# A nanobody against a DUF1018 domain-containing protein

The surface this nanobody covers on its target, a DUF1018 domain-containing protein, is a patch of helices and loops that mixes hydrophobic side chains with small polar and charged ones. Every structure and binding outcome here comes from prediction, and none from measurement.

Target sequence: MISTRQLKILQSLLVRRFNDREARLAFLSSLVCRELGSSKELTEDEAFKVLDWLGYNYSNEAYFDSHSTQHLSILAKCHELGWVHEATPRIPDLQRLGRWLLSKKCPVQKPLKEMTSKEVSKVIGALEKIIEKRYEKK

Starting nanobody: DVQLQESGGGLVQAGGSLRLSCAASGSLLSAEMAGWWRQAPGKEREFVARIARYSSPKLADSVKGRFTISIDSAENTLALQMNRLKPEDTAVYYCFAVFSSLYWGQGTQVTVSS

Backbone model:
């Protein structure tokens, strides 16, 4: 189901586009091809499709502290995963990271700069497992 | 503000075709979304088809391959071409358009006889 973080972002974007709740629900229901009584009824995948359609800037979730060794470790793991800009591969793709941070594959659904050190460690561990899985399947 | 007027409903035999039209007083090309919902007696309303900005037209699985949705920009009308109609398509069909607010048509009856 839609996460609390996805829902908060979605509701903020919809209020800027539509005058009232009825218009917002009609838009969502017609976009996902089923009647919704509430935006809370969206699945995680449906919520990503809506956020993509609305043009959400996922890098908002991935802003980092360049003085944090833990944050820099996350960026290094992005590079190892190939989550980099096509034109400048040295630079991690913060859109890709931010989208992953919003997903249920990430153990913590909050902006990276708002995470505690313990929470960031869980994120690092999750990324390490994704990298390990890639090597196992080779 | 925006007025929607449906036409083209009626009685048709199973296997037949109908074309619904929805005339709009505001530019359909500037709408965020426009489309059709339907409601059969005793049932909840059901999504049929929509056209949204920046995406391909979308149809409900139950009508995929049989119905086509389009906008005629010259006449500013939304159309629903309904082919190979089945008795379960019997319903009142409502067009809608979403700008900053939601607008609905009055509905047009489609009846498909066996």

Residues are numbered sequentially along each chain, without an antibody numbering scheme. Each design is built from, and compared with, the working design, the best one so far.

## 1. F96W

The binder's F96, in CDR3, packs against target S30. Following F96W, how does binding compare with the working design?

It is predicted to be worse. No reliable bound arrangement emerges, so the new contacts are unknown. Tryptophan may be too bulky for this spot.

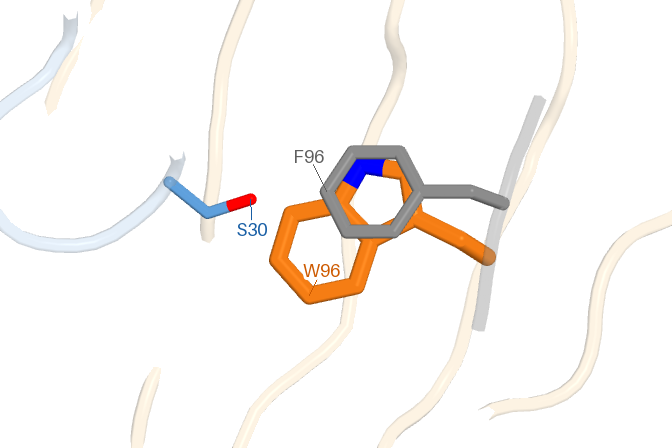
F96W beside target S30, with the old side chain gray, the new one orange and target residues blue. In every panel, a dashed line is a polar contact in that particular model; the text goes by what most predictions agree on, which may be fewer bonds.

## 2. R50I+S100L

In the binder, R50 of CDR2 hydrogen-bonds to the backbone of target S30 and L31 and packs against L31. S100 of CDR3 hydrogen-bonds to target N19, including backbone to backbone. Does R50I+S100L hold the target more tightly?

Seemingly not; its predicted grip loosens, and its placement is uncertain. Both replacements remove side-chain hydrogen bonding, but their effects cannot be separated.

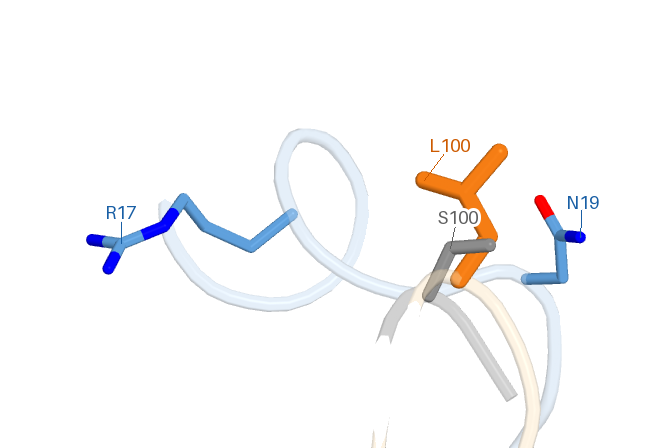
S100L with target R17 and N19.

## 3. R50E

Would R50E alone, reversing the charge that meets the backbone of target S30 and L31, disrupt binding?

Yes, predicted binding is severely disrupted, and no dependable complex forms in the model. A negative side chain probably sits poorly near backbone carbonyl oxygens, which suit arginine's hydrogen-bond donors.

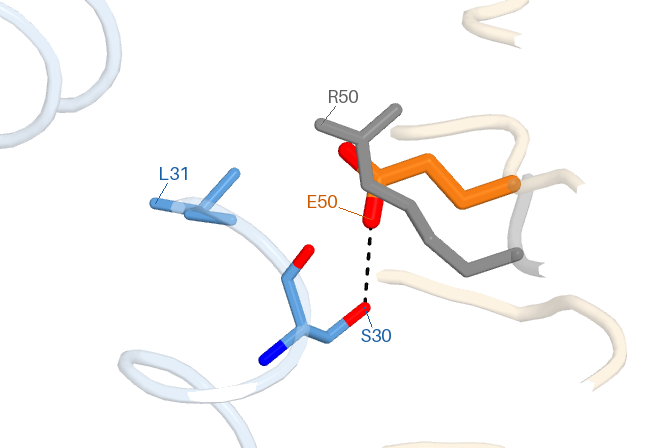
R50E with target S30 and L31.

## 4. K58I

The binder's K58, in CDR2, rests against target C33. What does K58I do to binding strength?

Predicted strength is essentially unaffected. Isoleucine only grazes C33, suggesting that neither this packing nor the lysine's charge contributes much. K58 stays.

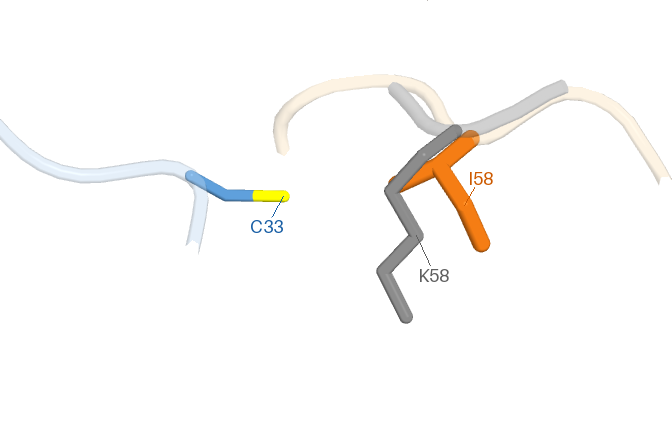
K58I with target C33.

## 5. R50N

R50N puts a short, neutral amide where the binder's arginine reaches target S30 and L31. Does it leave affinity intact?

No, predicted affinity drops, and the binder has no clear placement. Asparagine can donate hydrogen bonds, but polarity alone seems a poor substitute for the arginine.

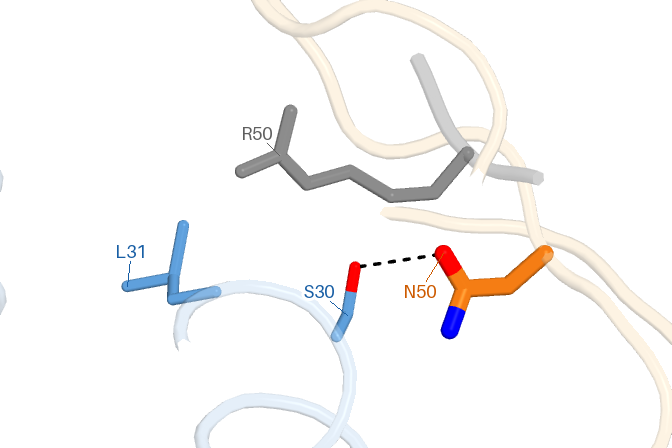
R50N with target S30 and L31.

## 6. E32Q

The binder's E32, in CDR1, forms a salt bridge with target R17 and packs against F18. How does E32Q compare with the working design?

It is predicted to bind comparably. Glutamine loses the salt bridge but keeps the F18 contact, so the charge pair appears dispensable. The working design keeps E32.

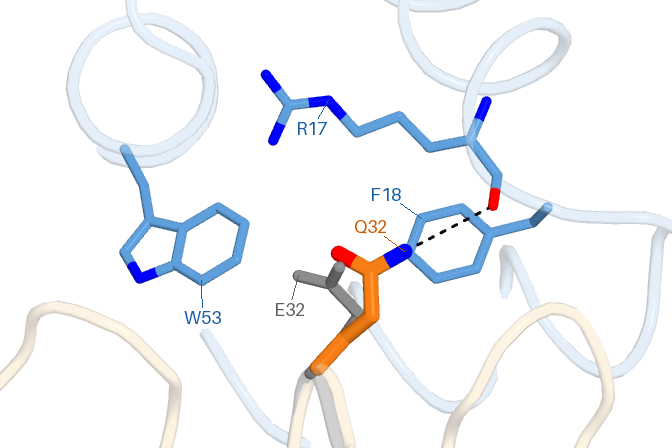
E32Q with target R17, F18 and W53.

## 7. R50Y+S100T

The binder's R50 hydrogen-bonds to target S30 and L31, and its S100 to target N19. Does R50Y+S100T tighten the hold?

Apparently not; the modelled hold weakens, with no trustworthy arrangement to inspect. Threonine keeps serine's hydroxyl while tyrosine changes the arginine's shape and charge, but either could be responsible.

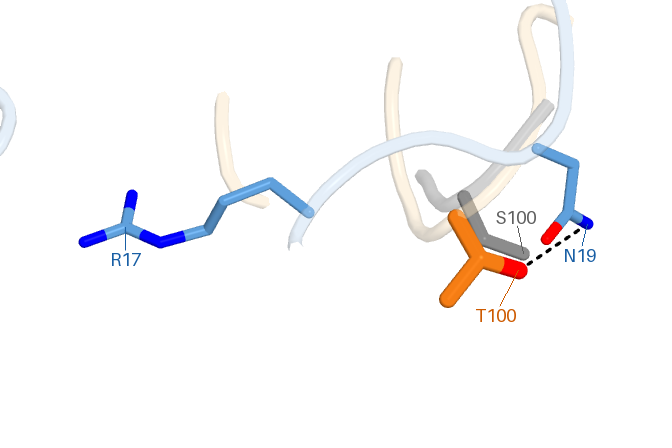
S100T with target R17 and N19.

## 8. F96W+S100P

Would F96W+S100P, changing the binder's contacts with target S30 and N19 respectively, disrupt binding?

Yes, binding is predicted to suffer, and the complex is poorly defined. Proline lacks a backbone NH and restricts loop shape, which could disturb the pairing with N19. However, F96W is unfavorable alone, so proline's share is unknown.

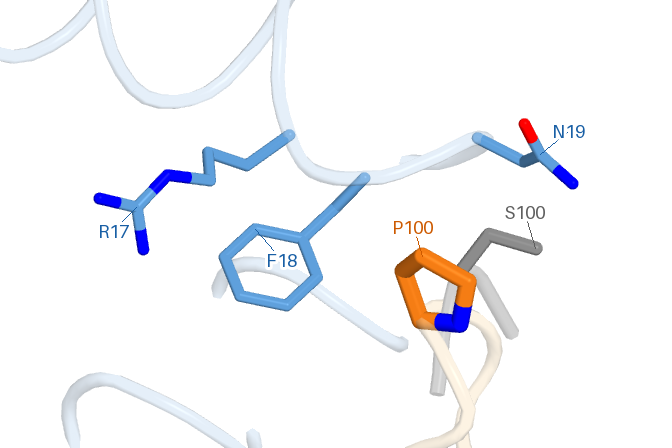
S100P, laid onto the earlier design's pose, with target R17, F18 and N19.

## 9. R50P+R53K

Along CDR2 from R50, which meets target S30 and L31, the binder's R53 packs against target W53 and makes a backbone hydrogen bond to it. What is the impact of R50P+R53K?

Predicted binding strength is about unchanged. P50 packs against target S30 and C33, while K53 only brushes W53. In the framework, the binder's W37 loses its contacts with target S29, S30 and E35, and its F47 gains S29, R34 and E35.

This rearrangement may compensate for the lost hydrogen bonds, so R50 is not indispensable in every setting. The starting sequence remains the working design.

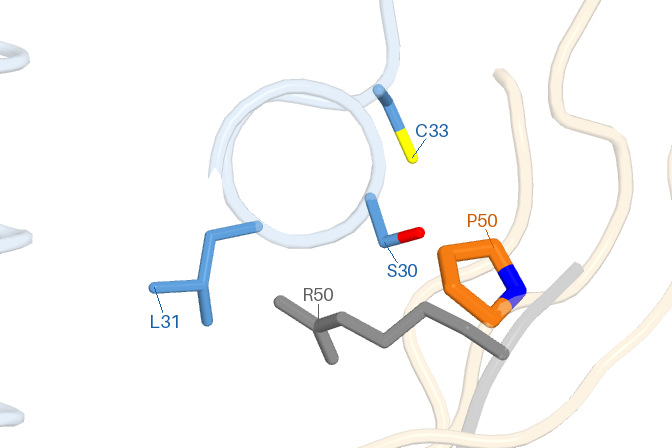
R50P with target S30, L31 and C33.

## 10. M33I+Y54N

The binder's M33, in CDR1, packs against target F27, S30 and L31, while its Y54, in CDR2, has no consistent target contact. Does M33I+Y54N leave affinity intact?

Predicted affinity actually increases, and this becomes the working design. I33 touches the same three residues and N54 still makes no lasting contact, so the contacts do not explain the gain. The stiffer, branched isoleucine may fit this largely hydrophobic patch better, but neither replacement can be credited alone.

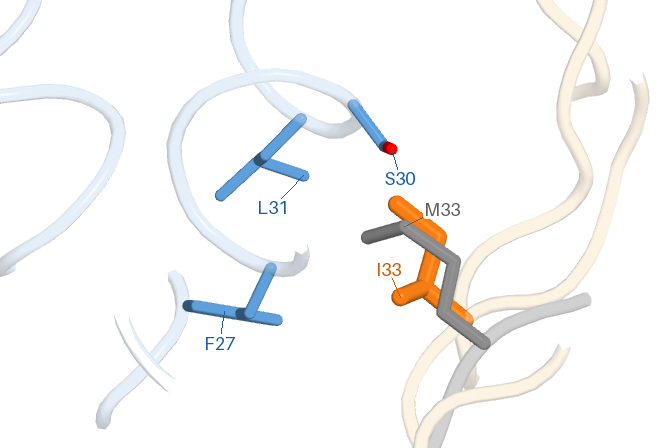
M33I with target F27, S30 and L31.

## 11. L102A

The binder's L102, in CDR3, lies against target E22, A23 and A26. Following L102A, how does binding compare?

It is predicted to be better, and L102A joins the working design. Alanine touches only A23, and the binder's V98 now reaches A23 too. A smaller side chain probably lets CDR3 settle closer to this helix.

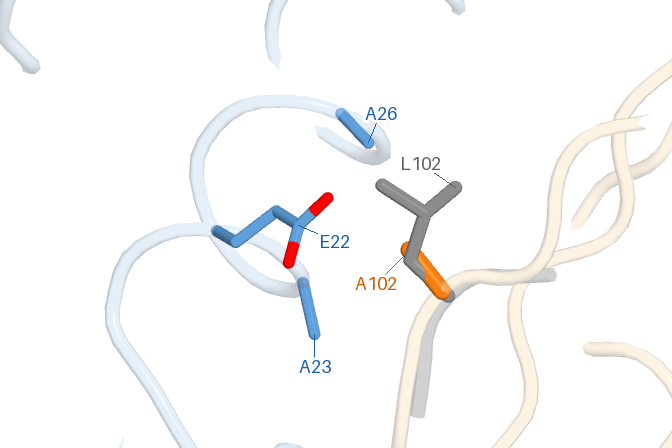
L102A with target E22, A23 and A26.

## 12. R50Y+S101A

The binder's R50 meets the backbone of target S30 and L31, and its S101, in CDR3, hydrogen-bonds to target N19. Does R50Y+S101A grip more tightly?

Seemingly not; the predicted grip loosens. Y50 packs against S30 and L31 without the hydrogen bonds, and A101 merely grazes N19 and A23. The binder's S55 gains packing on target W53, but its R45, F47 and V98 lose packing on E35, S30 and A23 respectively. The new packing apparently fails to offset the losses.

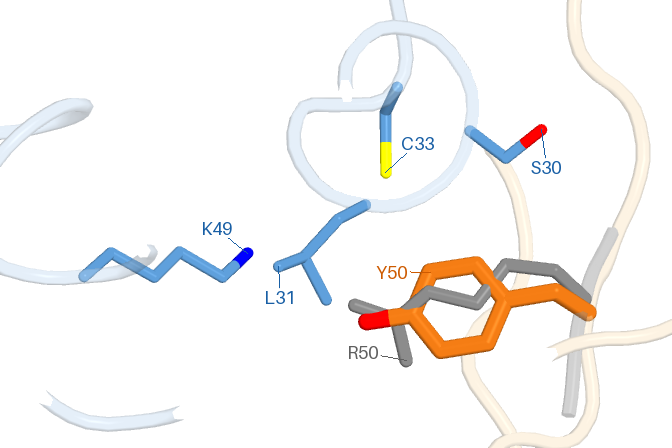
R50Y with target S30, L31, C33 and K49.

## 13. F99W+A102W

In the binder's CDR3, F99 lightly brushes target R17 and F18, and A102 rests on target A23. Would F99W+A102W disrupt binding?

Yes, predicted binding falls sharply. W99 remains marginal and W102 touches A23 and A26, while the binder's V98 loses A23 and its R50 stops packing on L31. Bulk at 102 may push the loop away, consistent with L102A, though W99 could contribute.

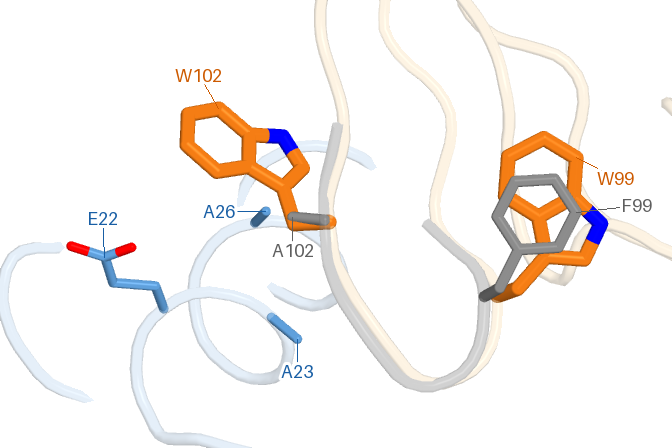
A102W and F99W with target E22, A23 and A26.

## 14. F96G+F99Q

The binder's F96 packs against target S30, and its F99 skims target R17 and F18. How does F96G+F99Q affect binding strength?

Predicted strength decreases greatly. G96 has no stable contact and Q99 stays peripheral. The binder's S100 gains contacts with target N19, but its E32, I33 and W37 lose packing on F27, L31 and S29 respectively. Removing the ring at 96 may leave neighboring residues unsupported, although F99Q is not tested separately.

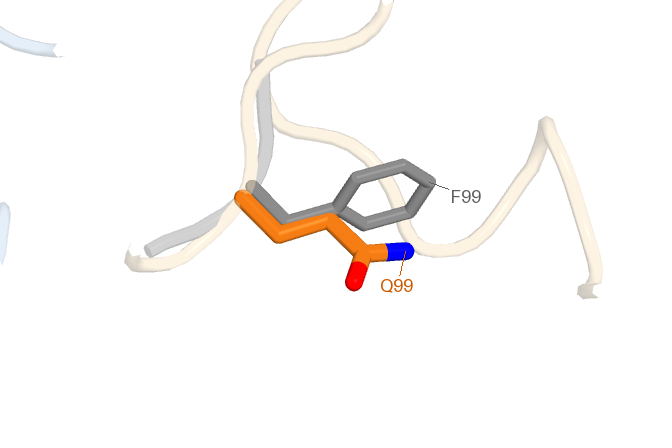
F99Q, with no target residue close enough to draw.

## 15. P57I

The binder's P57, in CDR2, makes no sustained target contact. Does P57I leave affinity intact?

Yes, predicted affinity is intact. Isoleucine also stays clear of the target, which probably explains the indifference. P57 is retained.

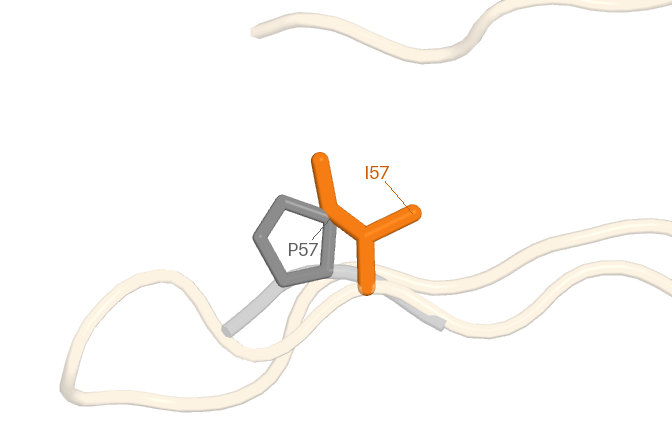
P57I, with no target residue near enough to show.

## 16. I33Y

The binder's I33 packs against target F27, S30 and L31. How does I33Y compare with the working design?

It is predicted to bind far worse, with no convincing bound arrangement. A site that accommodates methionine and isoleucine probably lacks room for a rigid ring and its hydroxyl.

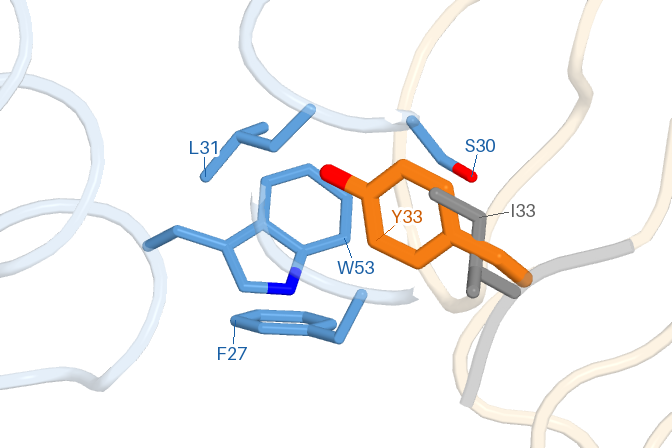
I33Y with target F27, S30, L31 and W53.

## What this target wants

The best design overall is design 11, carrying M33I+Y54N+L102A. It is predicted to bind far better than the starting nanobody, with moderate confidence in the modelled interface.

Final sequence: DVQLQESGGGLVQAGGSLRLSCAASGSLLSAEIAGWWRQAPGKEREFVARIARNSSPKLADSVKGRFTISIDSAENTLALQMNRLKPEDTAVYYCFAVFSSAYWGQGTQVTVSS

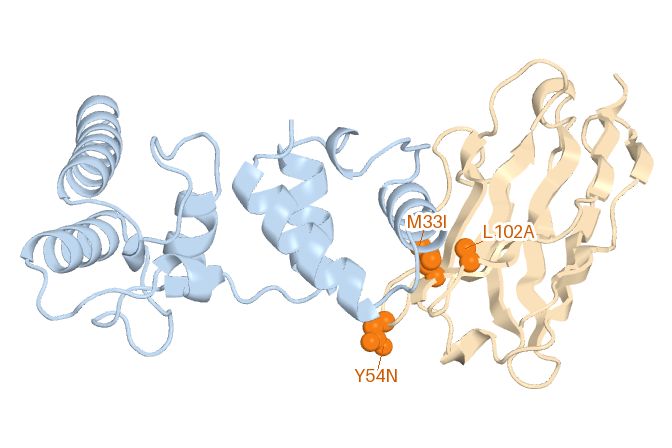
The whole final complex, with the target pale blue, the binder pale orange and side chains that differ from the start as orange spheres.

The predictions favor closely fitted packing around target F27, S30 and L31: an aliphatic side chain such as isoleucine at binder position 33, phenylalanine at 96, and arginine at 50 to reach the target's backbone. Proline at 50 is tolerated alongside R53K, without improvement. The binder's framework residues W37, R45 and F47 extend the interface across target S29 to E35, though none is varied.

In CDR3, the predictions favor alanine at 102, with V98 lying against target A23 and A26. The serines at 100 and 101 hydrogen-bond to target N19 and seem worth keeping, although they are only changed alongside other positions. The binder's P57, K58 and the charge of E32 appear to matter little.

The replacements to avoid, by these predictions, are tyrosine at 33, tryptophan at 96, and asparagine or especially glutamate at 50. Paired replacements also caution against isoleucine or tyrosine at 50, glycine at 96 and bulk at 102.